Side-chain choices in a minibinder for a putative transcriptional regulator

The chemical problem at this site was to cover a largely helical surface where hydrophobic side chains lay among charged ones. Burying the former is generally favorable, whereas burying a charge without a partner is costly. The target was a putative transcriptional regulator from the Rhizobium/Agrobacterium group, and the binder was a helical miniprotein of 65 residues. Every structure and outcome here was computed, and none was measured.

Target sequence: MKDQELNLAIGQRLRSVRAARGVTQSELAAHIGVAFQQIQKYENGTNRLSVAVMLRLCDFMKVDAGWFINGIETEAGAGVEDEAAYLAREIERISDLKIRRDLTMLIHSLAATDVAN

Starting binder: SAMERLLDRLFSYTLMKFDEATRRIRAASEAGDPEALARLEALRAFYQGAMNKVEEIREEWRRLQ

A model of the two together, with the target as the first chain:
């Protein structure tokens, strides 16, 4: 059922953001006010993440709540190259010249920075 | 919409890189490497600026609809 898949996707997102910020599960649990094991269950997708907890997590990790919901994608089997090809095709469909230029410049700067670092 | 989805993917990528830079800053601080720390702090600031830009583009797009 979709609930388990959603819980898993949200949990994987939580683990990725937490790990990227160098925060341990224990530190996150302490900040949110839940048991350490509860963070483990959230990340493994075995417990539902309540809206209240999600909002506290977003506040602590400085991410938009929509990121956990709207950014759920199929698993990332594609590399940076595949993402760039997708983005290039979508940008070609944009009619507004200013927005198209802004996106192109942004993507170019991100790609250049990624190569340099 | 296709535009909103595009912007979400850009934000997602940029946030991931911001958080990776934060982890590297922690490691550089613990290792006592001030040159790496300064470079990584600049890198994180760049990704913060990139995330801000994604949201600016989103607002502009929404105004045009």

In the starting model, the binder's first helix placed Met3 and Leu6 against hydrophobic target residues, while its Arg9 and Lys17 paired with target Glu83 and Asp114. Its second helix ran along the target from Asp96 to Asn117. Each candidate was made from the template, meaning the best design up to that point.

1. Phe46Thr, in the second helix, scored below the starting template. The phenylalanine ring had rested against target Ser109, Leu110 and Thr113, whereas threonine only grazed Thr113. Binder Tyr47 picked up a contact with that same residue, but apparently could not make up for the missing ring.

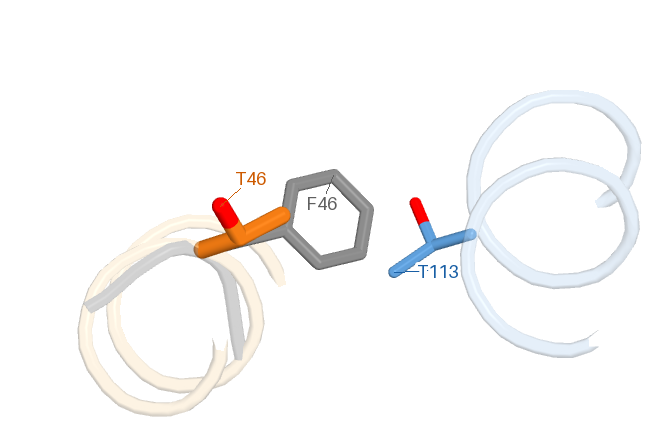
Phe46Thr is shown beside target Thr113, with the old side chain in gray, the new one in orange and the target in blue. Throughout, dashed lines are the polar contacts of just the one model drawn; some don't hold up in repeat predictions, and the text doesn't count them.

2. Leu64Val, near the binder's C-terminus, was predicted to be tolerated. Leucine had leaned on target Asp96 and Ile99, which the shorter valine scarcely reached. That contact seemed to contribute little, and with no gain the template stayed unchanged.

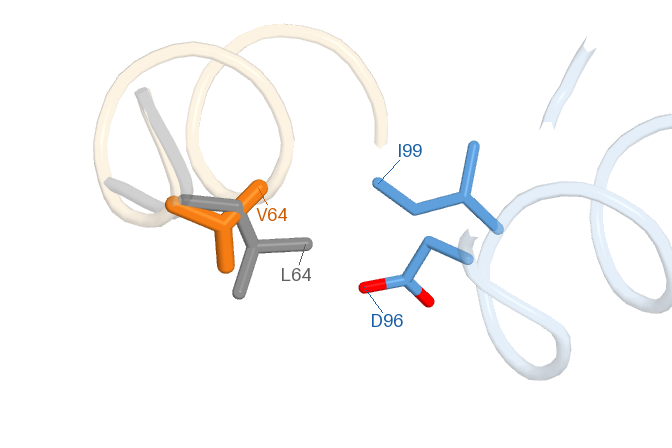
Leu64Val is shown with target Asp96 and Ile99.

3. Met16Phe/Arg23Met/Ile57Met/Glu60Trp scored about level with the template and was not kept. Phe16 reached target Trp67, Met57 retained target Asp102 and Leu103, and position 23 still lacked a lasting partner. Trp60 kept target Ile99, adding contact with Lys98 and a hydrogen bond to Asp96. Elsewhere, binder Met3 and Leu15 gained contacts while Leu6 lost target Glu90. The broader interface brought no net predicted benefit.

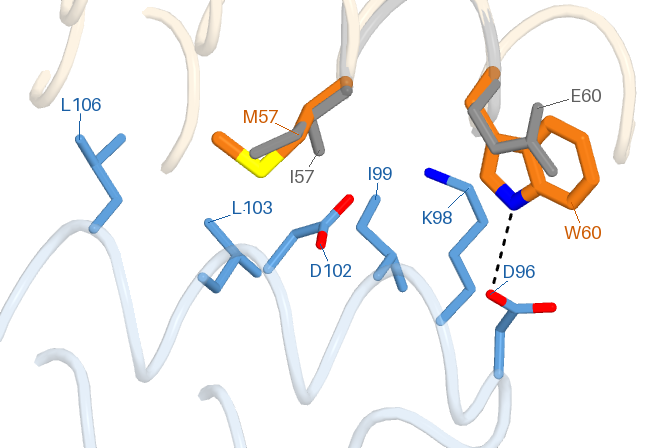
Ile57Met and Glu60Trp are shown with target Asp96, Lys98, Ile99, Asp102 and Leu103.

4. Phe46His gave a predicted loss. The complex could not be modelled reliably, so the new contacts were unknown. Histidine is aromatic but smaller and more polar than phenylalanine, and may have been a poorer match for the surface around target Leu110.

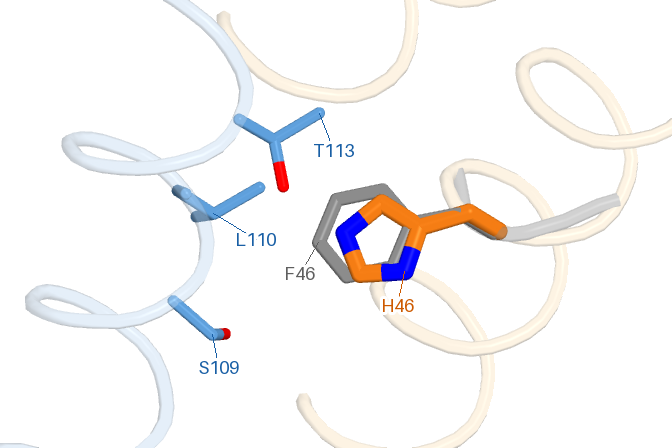
Phe46His is overlaid on the template's pose beside target Ser109, Leu110 and Thr113.

5. Leu15Val, in the first helix, left predicted affinity essentially unchanged. The side chain exchanged target Trp67 for Ser16, Val17 and Ala20, and binder Phe11 also reached that alanine. One set of contacts plausibly compensated for the other, and the template stood.

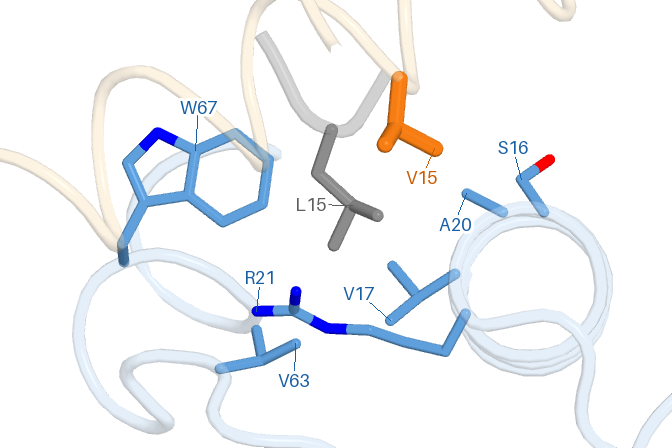
Leu15Val is shown among target Ser16, Val17, Ala20 and Trp67.

6. Leu15Val/Asp19Glu/Ala42Arg/Tyr47Phe was inferior by the score. In the template, Leu15 had touched target Trp67 and Tyr47 target Leu110, while positions 19 and 42 had no stable partners. The candidate's placement was uncertain. Since Leu15Val alone had been tolerated, suspicion fell on the other substitutions or on the combination.

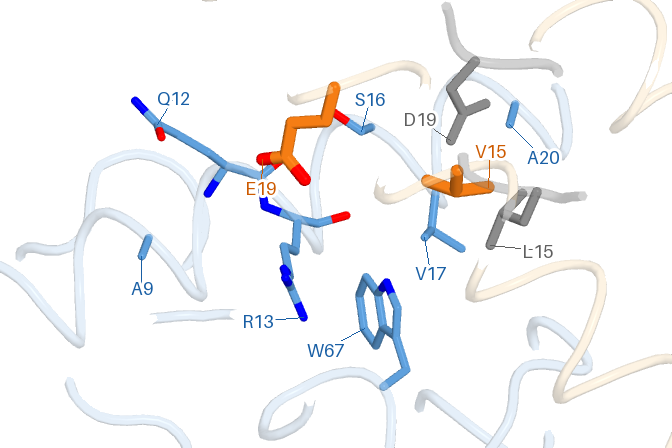
Leu15Val and Asp19Glu are shown near target Arg13, Ser16, Val17, Ala20 and Trp67.

7. Arg9Pro/Lys53Leu/Val54Leu/Ile57Arg scored far below the template. No dependable pose emerged, but the substitutions removed the salt bridges from Arg9 to target Glu83 and from Lys53 to target Asp102. They also put proline in a helix and a charge where Ile57 had met target Leu103; Val54 had only brushed target Leu106. Any of these changes could have contributed.

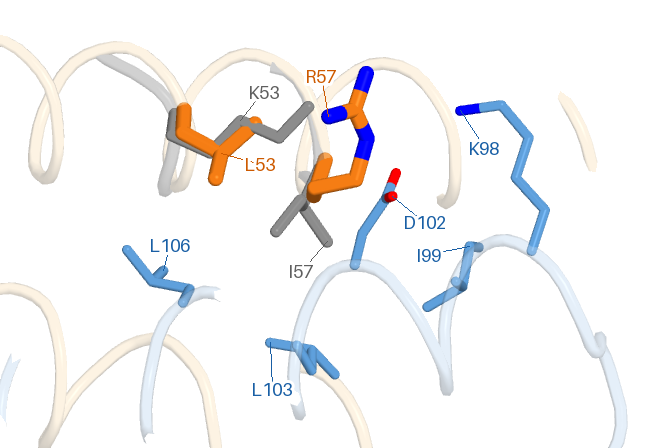
Ile57Arg and Lys53Leu are overlaid on the template's pose near target Ile99, Asp102, Leu103 and Leu106.

8. Leu6Ala/Arg9Met/Phe11Ser/Tyr47Phe was predicted to be damaging. Leu6 had lain against target Leu87 and Glu90, Arg9 had paired with target Glu83, Phe11 had skimmed target Trp67, and Tyr47 had met target Leu110. Lost hydrophobic bulk and a lost charge pair were plausible causes, but the new pose was unreliable and no substitution was isolated.

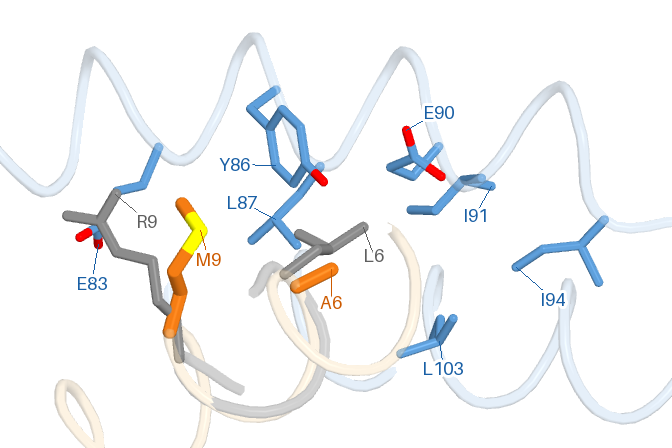
Leu6Ala and Arg9Met are shown with target Glu83, Tyr86, Leu87 and Glu90.

9. Phe18Tyr produced a large predicted gain and became the template. Neither ring made lasting contact with the target, so direct contacts did not explain the result. Elsewhere in the first helix, Arg9 gained a salt bridge to target Asp64 and Leu15 reached target Ala20. The added hydroxyl may have acted indirectly, by altering how that helix sat.

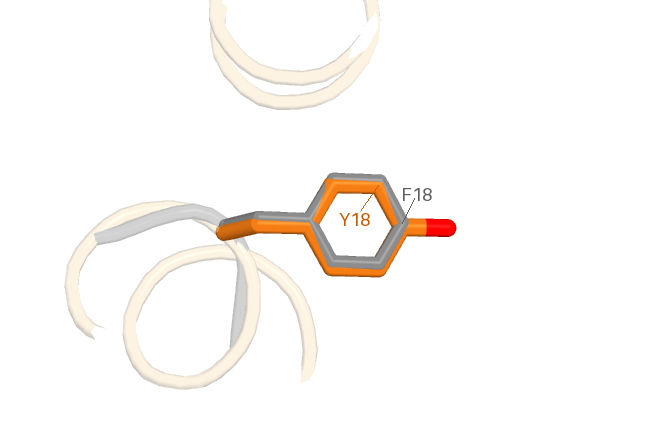
Phe18Tyr is shown with no target residue near enough to be drawn.

10. With Phe46Leu, predicted affinity fell sharply from that of the new template. Leucine held none of the ring's contacts with target Ser109, Leu110 and Thr113. A new hydrogen bond from binder Tyr13 to target Asp114, and contact between binder Tyr47 and target Thr113, did not compensate. Alongside threonine and histidine, this suggested that the position needed both the reach and the nonpolar face of phenylalanine.

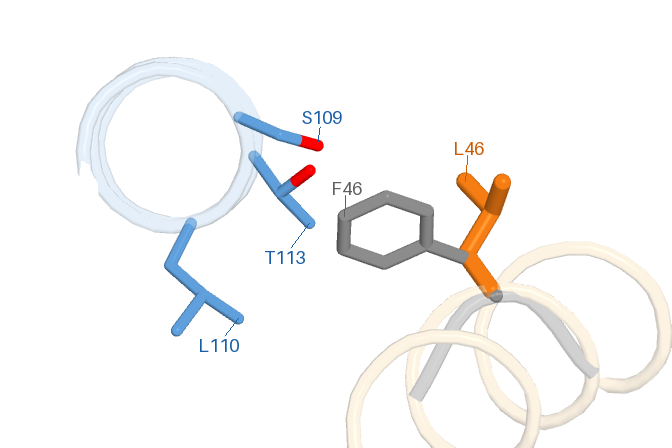
Phe46Leu is shown with target Ser109, Leu110 and Thr113.

11. Arg9Phe was predicted to be severely damaging. Arginine had bridged target Asp64 and Glu83 while lying against Tyr86. Phenylalanine touched target Glu83 and Leu87 but offered no charge, and binder Tyr13 lost contact with target Leu110. This acidic spot appeared to favor a cation, consistent with the earlier candidates that lacked Arg9.

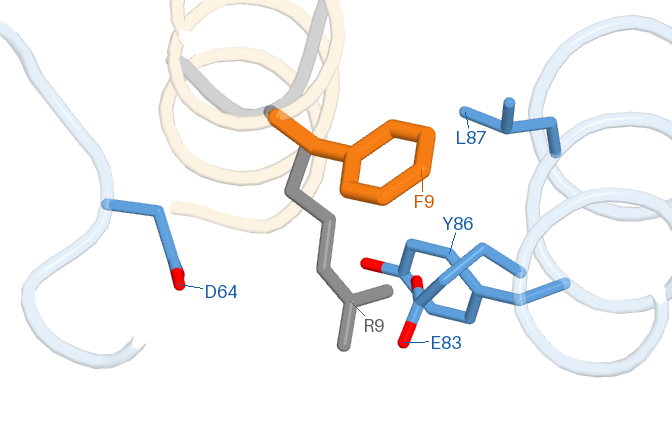
Arg9Phe is shown with target Asp64, Glu83, Tyr86 and Leu87.

12. Thr14Ser, in the first helix, scored far below the template. Both side chains only grazed target Leu110, so the local contact hardly explained the size of the loss. Elsewhere, binder Lys53 lost its contact with target Leu106, while binder Tyr13 and Tyr47 again gained target Asp114 and Thr113, respectively.

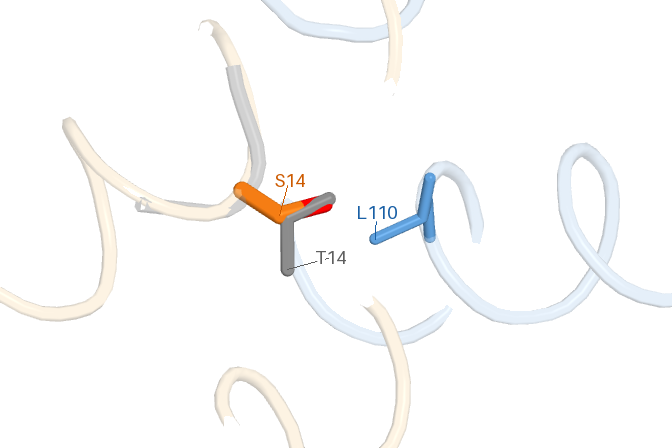
Thr14Ser is shown beside target Leu110.

13. Asp19Leu brought a predicted loss. In the current template, Asp19 formed a hydrogen bond from the first helix to target Ser16. Leucine rested against target Ser16 and Trp67 but could not accept that bond, and the added nonpolar contact was apparently a poor exchange.

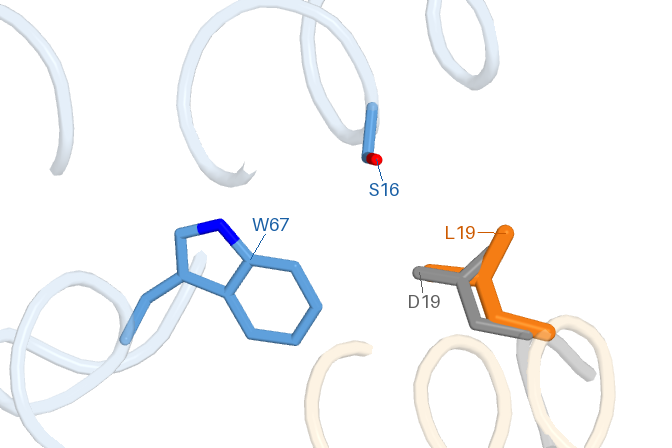
Asp19Leu is shown with target Ser16 and Trp67.

14. Asp8Asn/Phe11Tyr/Thr14Ser/Glu20Gln was superior by the score and became the template. Position 8 still met target Lys62 and Val63, position 11 target Arg21 and Val63, and position 14 still brushed target Leu110; position 20 remained unpartnered. Binder Leu6 lost target Glu90, and binder Tyr13 gained the hydrogen bond to target Asp114 also seen in losing candidates. The contacts therefore offered no clear explanation. Thr14Ser had been damaging alone, so its companions presumably outweighed or altered its effect.

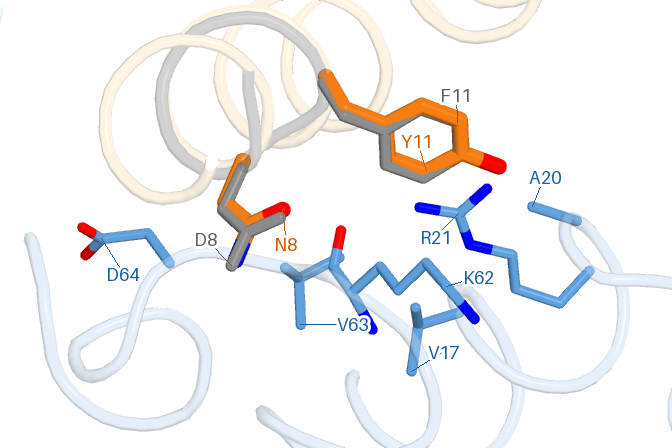
Phe11Tyr and Asp8Asn are shown near target Arg21, Lys62, Val63 and Asp64.

15. With Arg62Tyr, late in the second helix, predicted affinity rose, and the substitution was carried forward. The binder's arginine had sat close to the target's Lys62, which the neutral tyrosine touched only lightly. Relief of charge repulsion was a plausible reason, though perhaps an incomplete one, since binder Arg58 now approached the same lysine.

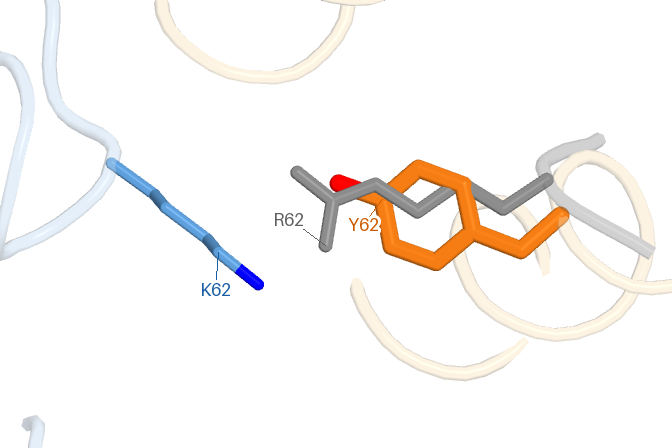
The binder's Arg62Tyr is shown beside the target's Lys62.

16. Leu64Ile scored on a par with the template and was not adopted. Isoleucine preserved the contacts with target Asp96 and Ile99. As with valine, the exact shape of this aliphatic side chain seemed to matter little.

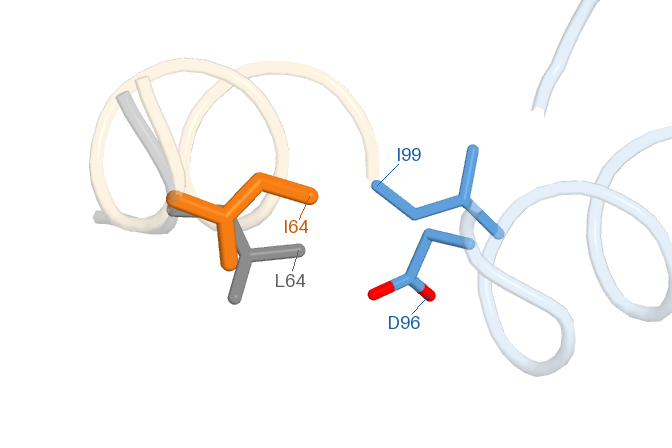
Leu64Ile is shown with target Asp96 and Ile99.

The best design overall was candidate 15, which carried Asp8Asn/Phe11Tyr/Thr14Ser/Phe18Tyr/Glu20Gln/Arg62Tyr. It scored far above the starting binder, and its interface was modelled with confidence.

Final binder: SAMERLLNRLYSYSLMKYDQATRRIRAASEAGDPEALARLEALRAFYQGAMNKVEEIREEWYRLQ

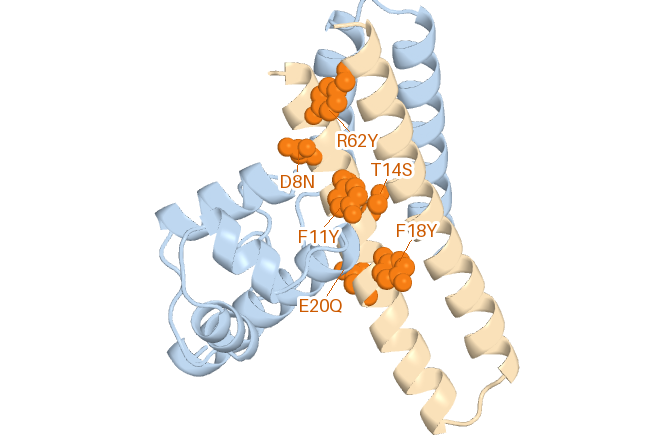
The whole final complex is shown with the target in pale blue, the binder in pale orange and the side chains that differ from the start as orange spheres.

What, then, did this target want from a binder? The predictions most clearly favored phenylalanine at binder position 46, against target Ser109, Leu110 and Thr113, and arginine at position 9, beside target Glu83. They also favored a hydrogen-bond acceptor at 19 for target Ser16, neutral tyrosine over arginine at 62, and tyrosine at 18 despite its lack of direct contact. Binder Asn8, Tyr11, Ser14 and Gln20 were supported only as a group.

Around these, the modelled interface rested on nonpolar contacts from binder Met3, Leu6, Leu15, Tyr47, Ile57 and Trp61, and on salt bridges that included binder Lys17 and Lys53 with target Asp114 and Asp102, although most of these positions were never varied alone. Positions 15 and 64 tolerated the other aliphatic side chains tried. The predictions argued against shrinking position 46 or making it polar, against introducing Ser14 by itself, and against trading the polar pairings at 9 and 19 for hydrophobic contact.